User: What surface of the target does this minibinder cover?

The target, a GTP pyrophosphokinase from unclassified Bacillota, possibly one domain of it: MIELRFDLEDPWIKKAYELALNLHRGQVDKSGKPYIHHLIEVANQVEGRDAIMVALLHDAMEDQGVTTKFLQNQGFECNVIEAIVLLTKTGDDYISYIMKIKENPLARVVKIADMRHNSDLSRLKNISEKDIERKEKYTKSIQLLSD

The starting binder: SPPSPEAQRAGRRILALVRREHAAGRASPVFVDLAEDLVEEYGDRISEELLAELEEAFARARQ

Here is the predicted structure of the unmutated complex.
Amino acid sequence: MIELRFDLEDPWIKKAYELALNLHRGQVDKSGKPYIHHLIEVANQVEGRDAIMVALLHDAMEDQGVTTKFLQNQGFECNVIEAIVLLTKTGDDYISYIMKIKENPLARVVKIADMRHNSDLSRLKNISEKDIERKEKYTKSIQLLSD
Amino acid sequence: SPPSPEAQRAGRRILALVRREHAAGRASPVFVDLAEDLVEEYGDRISEELLAELEEAFARARQ
């Protein structure tokens, strides 16, 4: 069972959580576990209402085709939506992408938590050379984001 | 493989970014390491001319 370390009595955290559950229903991670578990683990590693909401929704645009207009219509504030947009990969090269995230406090803290969870090799049944290379890249990226 | 337009554009963006961060005094060693790793991933899809400019920019940023 996965523990929630954020407060569902906050109606906006609850809204973000329920939306993430619906959007990622049936999606699995690389290990075959429900994708919502990744989102919960990232949300458990950040503090503050807005950061928790961004953590829960940070893959909604990339994985599920959610638009900024959809998020606006749900009532999410502009700062939350902007952080989600920054966390969604575009055509930029990787370091340009990371440097844009670094400049936004919400995107920054969520990206650090996201990379820590994604680079945790203990979650993998079989560790490949590519998994090790990704961890090395993410370690450098986390350092750059934390400077 | 021959240089590709996409890799050349990415290399030029990386070059500009490294120069900008160096001029601002913000080009940390880890930033330069990441930029070098990314350029290495492109390999020979970046022209030798652009690679030489990138390597010079990396060297300057590390001084």

Reply: It covers a mostly helical patch where the target's hydrophobic Ile95, Met99 and Leu144 lie between charged Asp93 and Lys140. Below, residues numbered up to 63 are the binder's, and higher ones the target's. Every structure and change in binding here is computed, not measured.

User: Are isoleucine 14 to leucine and leucine 38 to lysine harmful or helpful?

Reply: Very harmful, the predictions say. Leu38, on the binder's second helix, rests against Asp93, Tyr94 and Ile95, whereas Lys38 only grazes Ile95. Position 14, on the first helix, loses its faint touch on Asp93, and the binder shifts. Lost packing may be responsible.

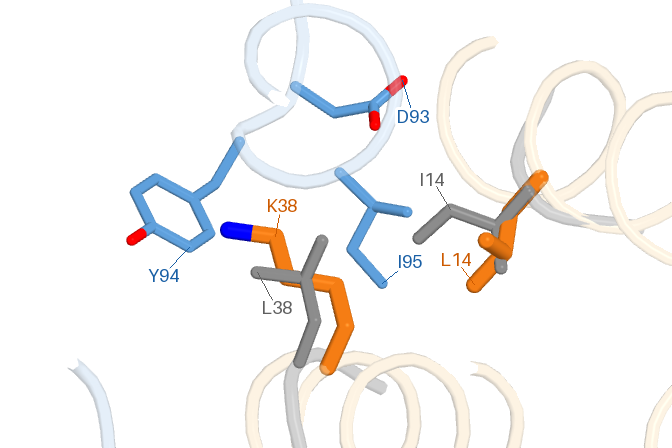
Isoleucine 14 to leucine and leucine 38 to lysine near target Asp93, Tyr94 and Ile95, with old side chains gray, new ones orange and target residues blue. These views use one predicted model apiece and draw its polar contacts as dashes; only those that persist from model to model count as bonds in the text.

User: How do serine 28 to alanine and phenylalanine 31 to tyrosine look for binding?

Reply: Very poor; predicted binding deteriorates, with no reliable placement. Ser28, in a loop, only brushes Leu144, but second-helix Phe31 nestles against Ile95, Met99 and Leu144. A hydroxyl may suit that greasy patch badly, though either substitution could contribute.

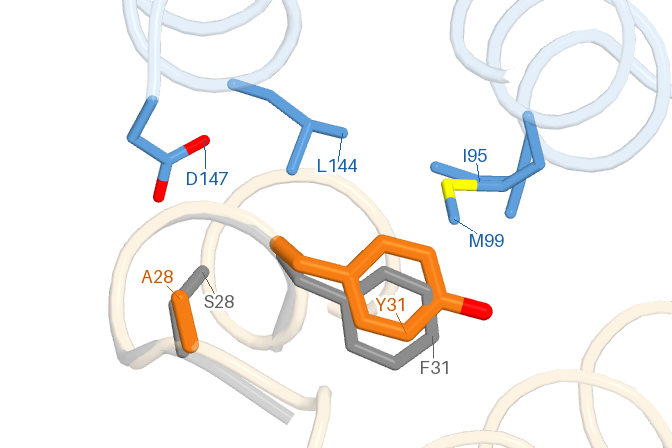
Serine 28 to alanine and phenylalanine 31 to tyrosine, with target Ile95, Met99, Leu144 and Asp147.

User: Evaluate phenylalanine 31 to leucine with leucine 38 to aspartate: better binder, worse binder, or equivalent?

Reply: A much worse binder in the prediction, with no dependable pose. Leucine offers the hydrophobic patch less surface than the ring, and Asp38 would bring negative charge near the target's Asp93.

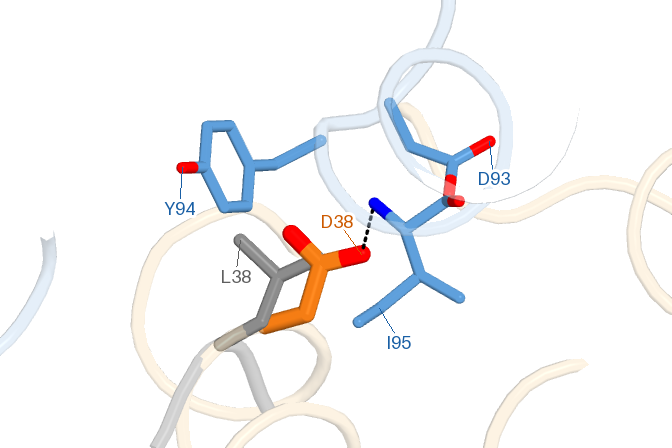
Leucine 38 to aspartate, with target Asp93, Tyr94 and Ile95.

User: Suppose someone swapped in glycine 43 to alanine and phenylalanine 58 to leucine. Would that be an upgrade?

Reply: Yes, a predicted upgrade, and both carry forward. Neither position, in the second and third helices respectively, steadily touches the target before or after, but Leu17 gains packing against Met99. Alanine favors helices more than glycine does, so the benefit may come through the fold.

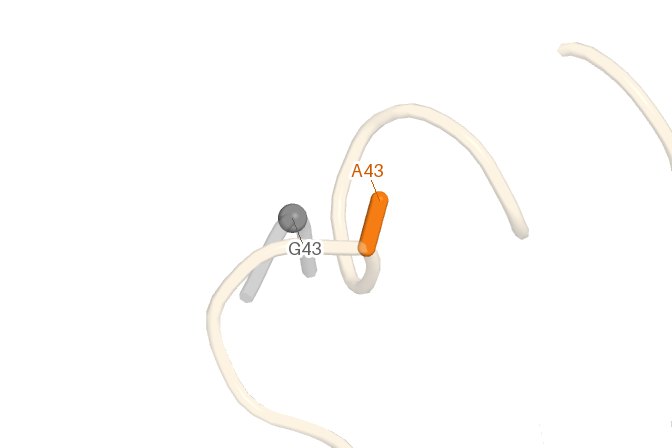
Glycine 43 to alanine, with the old binder overlaid on the new pose and no target residue close enough to draw.

User: Is binding better after arginine 13 to leucine and leucine 34 to glutamine, or not?

Reply: Not. It's predicted to be far worse than the best design so far, with no convincing pose. Leucine cannot make Arg13's salt bridge to Asp93, and polar glutamine probably replaces Leu34 poorly against Lys140 and Leu144.

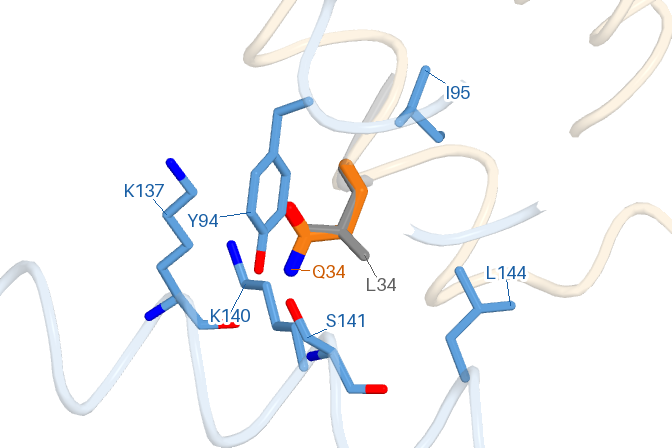
Leucine 34 to glutamine, overlaid on the earlier pose, with target Tyr94, Ile95, Lys140 and Leu144.

User: Are leucine 38 to serine and leucine 58 to phenylalanine harmful or helpful?

Reply: Very harmful, apparently: the model cannot place the binder confidently. Leu38's bulk against Asp93 and Ile95 goes, and position 58 reverts away from the interface. This round cannot separate those effects.

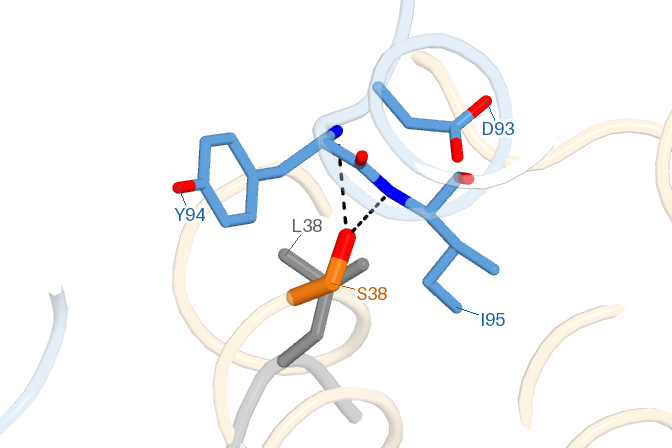
Leucine 38 to serine, with target Asp93, Tyr94 and Ile95.

User: How do alanine 10 to asparagine and phenylalanine 31 to leucine look?

Reply: Poor; computed binding deteriorates. Ala10 hardly reaches Asp93, while Asn10 packs against it and hydrogen-bonds to Gly91's backbone. Arg13 and Leu34 also gain packing. But Leu31 keeps only Leu144, and losing the ring's hold on Ile95 and Met99 seems to outweigh those gains.

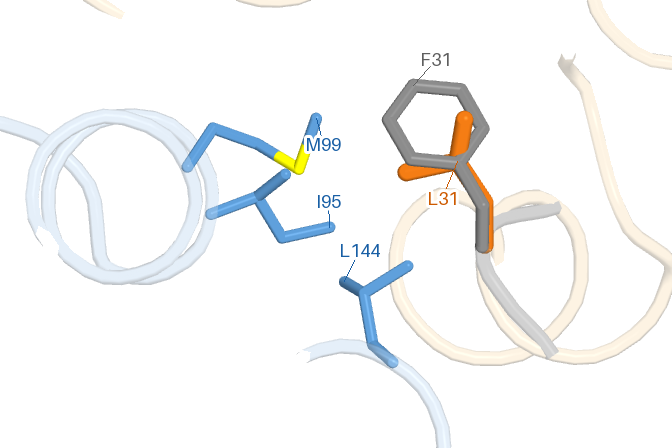
Phenylalanine 31 to leucine, with target Ile95, Met99 and Leu144.

User: Evaluate arginine 13 to asparagine with valine 30 to tryptophan.

Reply: A much worse binder, by prediction, without a settled pose. Neutral asparagine gives up the Asp93 salt bridge, and tryptophan may be too bulky where Val30 meets Lys140, Gln143 and Leu144.

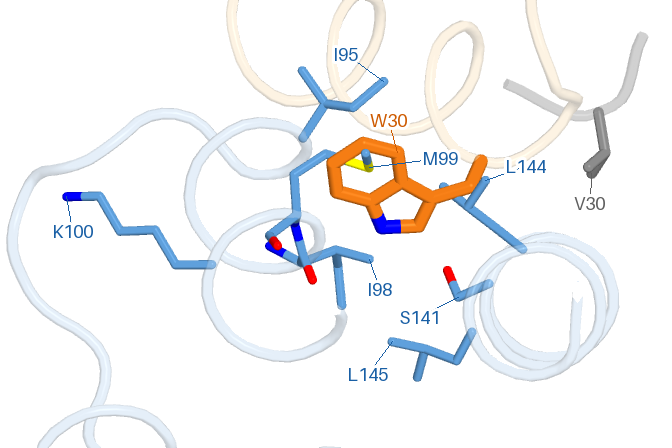
Valine 30 to tryptophan, overlaid on the earlier pose, with target Ile95, Met99, Ser141 and Leu144.

User: Would arginine 20 to alanine with glutamate 21 to aspartate be an upgrade?

Reply: No, a large predicted downgrade, leaving the placement uncertain. On the first helix, alanine forfeits Arg20's salt bridge to Glu103, and shorter aspartate may not reach Met99 as Glu21 does.

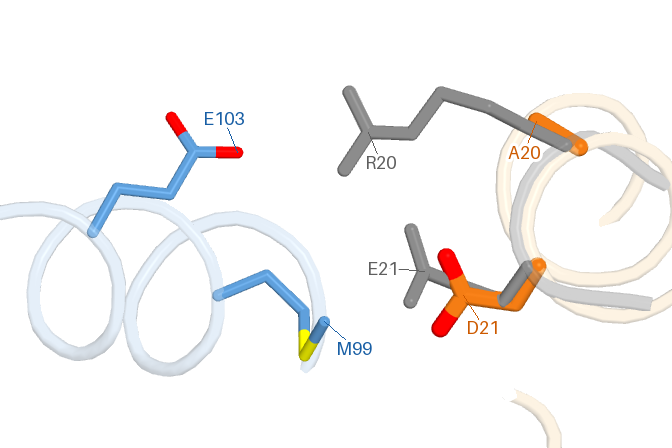
Arginine 20 to alanine and glutamate 21 to aspartate, with target Met99 and Glu103.

User: Is binding better after glutamate 21 to isoleucine and aspartate 33 to glutamate?

Reply: No, it's expected to be far worse. Ile21 still meets Met99, and Glu33 forms a salt bridge with Lys140, which Asp33 only skims. However, the Arg13–Asp93 and Arg20–Glu103 bridges disappear, as does Leu17's packing on Met99, suggesting that the first helix loosens.

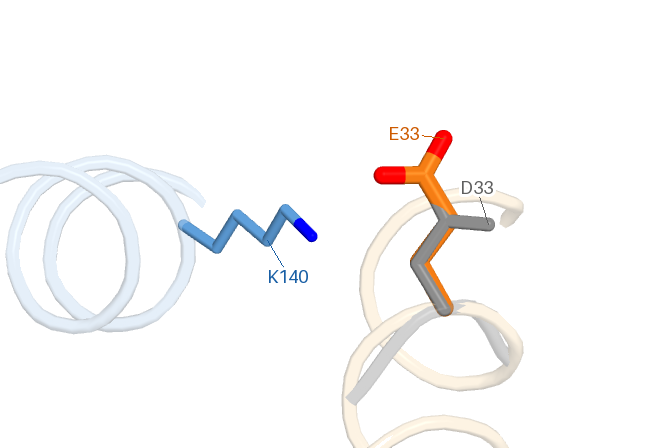
Aspartate 33 to glutamate, with target Lys140.

User: Are phenylalanine 31 to aspartate and alanine 35 to isoleucine harmful or helpful?

Reply: Very harmful in the model, which finds no trustworthy pose. Burying aspartate among Ile95, Met99 and Leu144 is probably costly, and isoleucine may crowd Ile95, which Ala35 just touches.

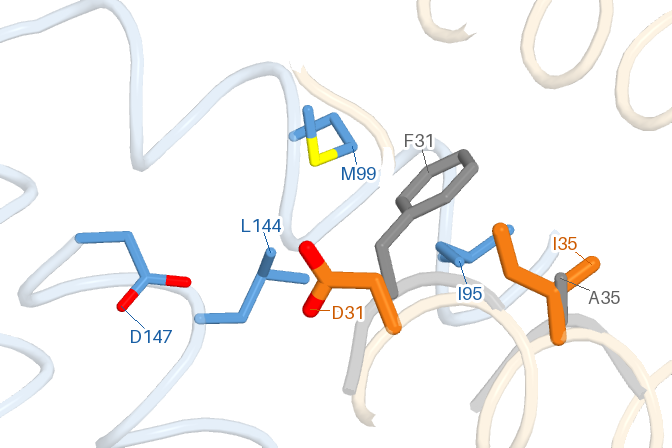
Phenylalanine 31 to aspartate and alanine 35 to isoleucine, overlaid on the earlier pose, with target Ile95, Met99 and Leu144.

User: How do isoleucine 14 to valine and leucine 34 to valine look?

Reply: Very poor; predicted binding deteriorates and the pose becomes unreliable. Both stay hydrophobic but shrink, perhaps leaving gaps where Ile14 meets Asp93 and Leu34 meets Lys140 and Leu144.

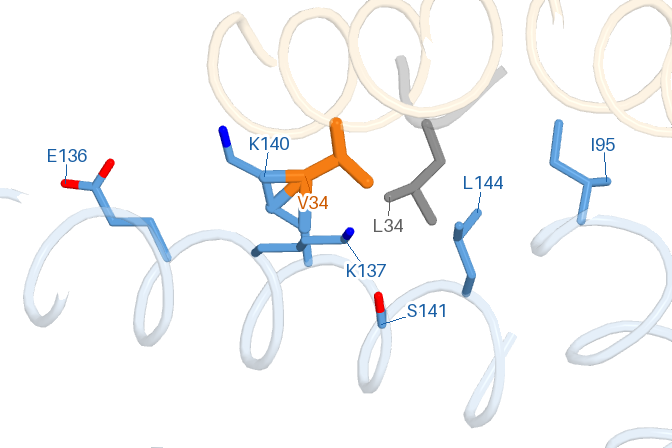
Leucine 34 to valine, with target Ile95, Lys137, Lys140 and Leu144.

User: Evaluate alanine 10 to glycine with leucine 34 to valine.

Reply: A much worse predicted binder, again without a firm placement. Ala10 scarcely contacts Asp93, so suspicion falls on the recurring Val34, although glycine could also weaken the first helix.

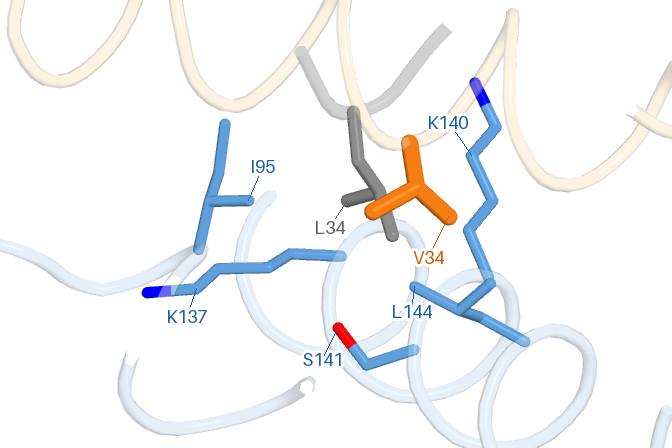
Leucine 34 to valine, with target Ile95, Lys140, Ser141 and Leu144.

User: Suppose someone swapped in aspartate 37 to glutamate and leucine 38 to serine. An upgrade?

Reply: No, a steep computed downgrade, with no credible pose. Lengthening Asp37 might disturb its salt bridge to Lys140 just as Leu38's bulk is removed from Asp93 and Ile95.

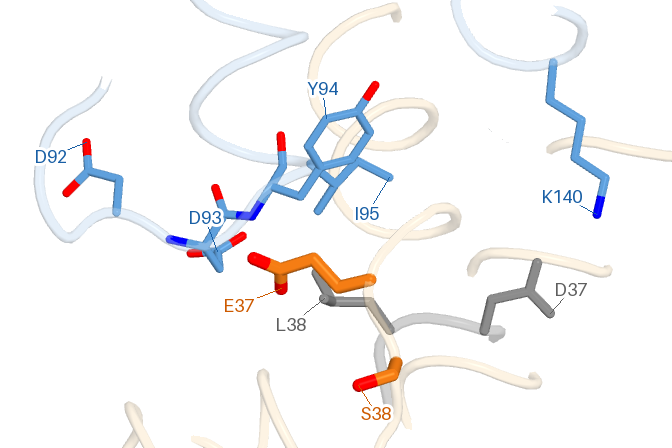
Aspartate 37 to glutamate and leucine 38 to serine, overlaid on the earlier pose, with target Asp93, Ile95 and Lys140.

User: Is binding better after leucine 38 to serine and glutamate 55 to arginine, or not?

Reply: Far better, according to the prediction, so this becomes the best design so far. Ser38 gives up Leu38's contact with Asp93 but still touches Ile95 and hydrogen-bonds to its backbone. Ile14 now packs against Ile95, and Asp33 takes over the Lys140 salt bridge from Asp37. Position 55, on the third helix, has no lasting target contact either way. Since Ser38 fares badly with other partners, credit belongs to the pair, and the contacts don't explain Arg55's role.

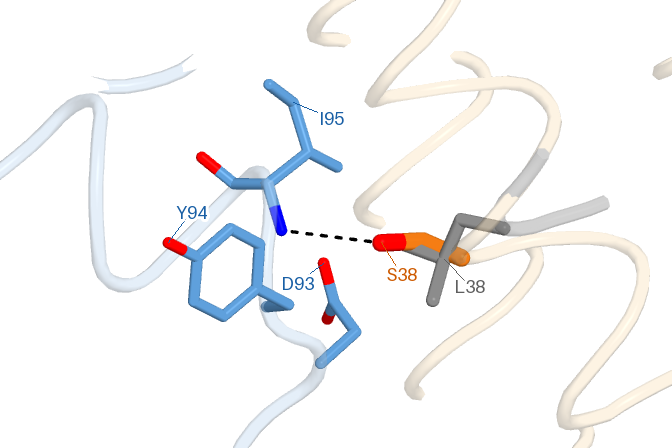
Leucine 38 to serine, with target Asp93, Tyr94 and Ile95.

User: Are valine 30 to lysine and serine 38 to arginine harmful or helpful?

Reply: Very harmful, the modelling suggests. Lys30 keeps Gln143 and bridges to Asp147 but loses Leu144. Arg38 lies against Tyr94, Ile95 and Lys137 without serine's backbone bond. Leu34 moves from Lys140 toward Tyr94 and Ile95, and Asp37 replaces Asp33 at Lys140. The new contacts apparently don't repay the losses.

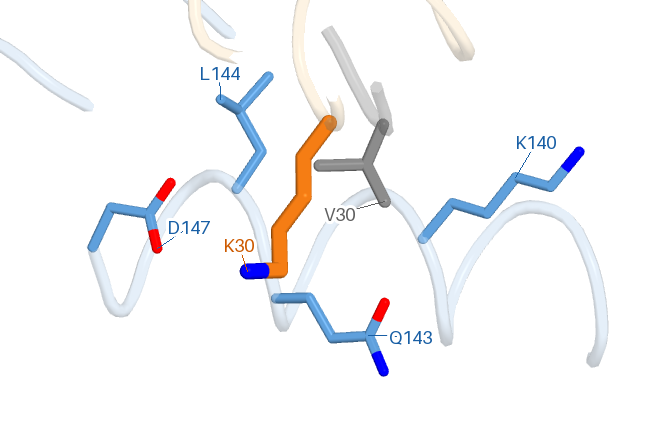
Valine 30 to lysine, with target Lys140, Gln143, Leu144 and Asp147.

User: How do glutamate 21 to lysine and phenylalanine 31 to lysine look?

Reply: Very poor; expected binding deteriorates, and no clear pose emerges. The charge reverses beside Met99, and Lys31 would put a charge into the hydrophobic patch that phenylalanine covers.

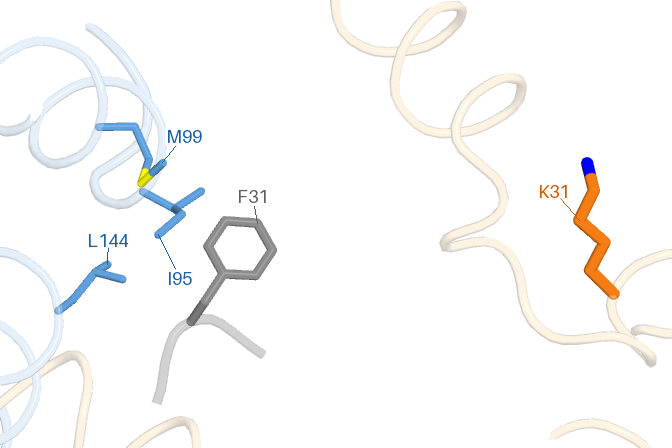
Phenylalanine 31 to lysine, overlaid on the earlier pose, with target Ile95, Met99 and Leu144.

User: Evaluate isoleucine 14 to valine with phenylalanine 31 to tyrosine.

Reply: A worse binder, as predicted by the model. Val14 retains Asp93 and Ile95, Tyr31 retains Ile95, Met99 and Leu144, and Ser38 gains a hydrogen bond to Tyr94's backbone. The contacts don't explain the decline; looser packing or a buried hydroxyl might.

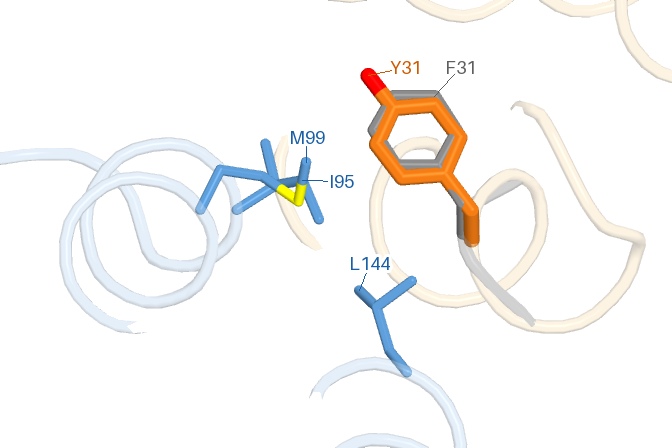
Phenylalanine 31 to tyrosine, with target Ile95, Met99 and Leu144.

User: Which design comes out best overall?

Reply: The one combining leucine 38 to serine, glycine 43 to alanine, glutamate 55 to arginine and phenylalanine 58 to leucine. It is predicted to bind far better than the start, with a confidently modelled interface.

Its sequence: SPPSPEAQRAGRRILALVRREHAAGRASPVFVDLAEDSVEEYADRISEELLAELREALARARQ

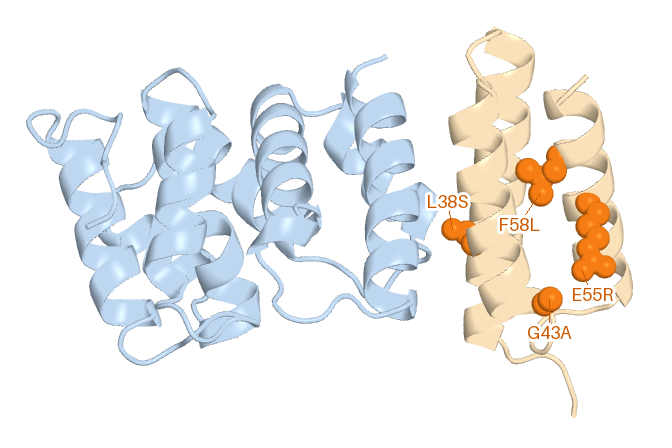
The final complex, with the target pale blue, the binder pale orange and side chains differing from the start as orange spheres.

User: What does this target want from a binder?

Reply: The predictions favor hydrophobic cover for the target's Ile95, Met99 and Leu144, centered on binder Phe31 and supported by Ile14, Leu17, Val30, Leu34 and Ala35, with Glu21 also against Met99. Around it they favor complementary charges: Arg13 with Asp92 and Asp93, Arg20 with Glu103, and Asp33 with Lys140. Backbone hydrogen bonds add to this, from Tyr42 to Asp93 and from Ser38 to Ile95, though that serine is favored only alongside Arg55.

They disfavor replacing Phe31, shrinking Leu34 or making it polar, putting bulk or charge at position 30 or charge at 38, and removing the first helix's arginines. Because substitutions come in pairs, each preference is an inference, and a new salt bridge is no reason to give up the central packing.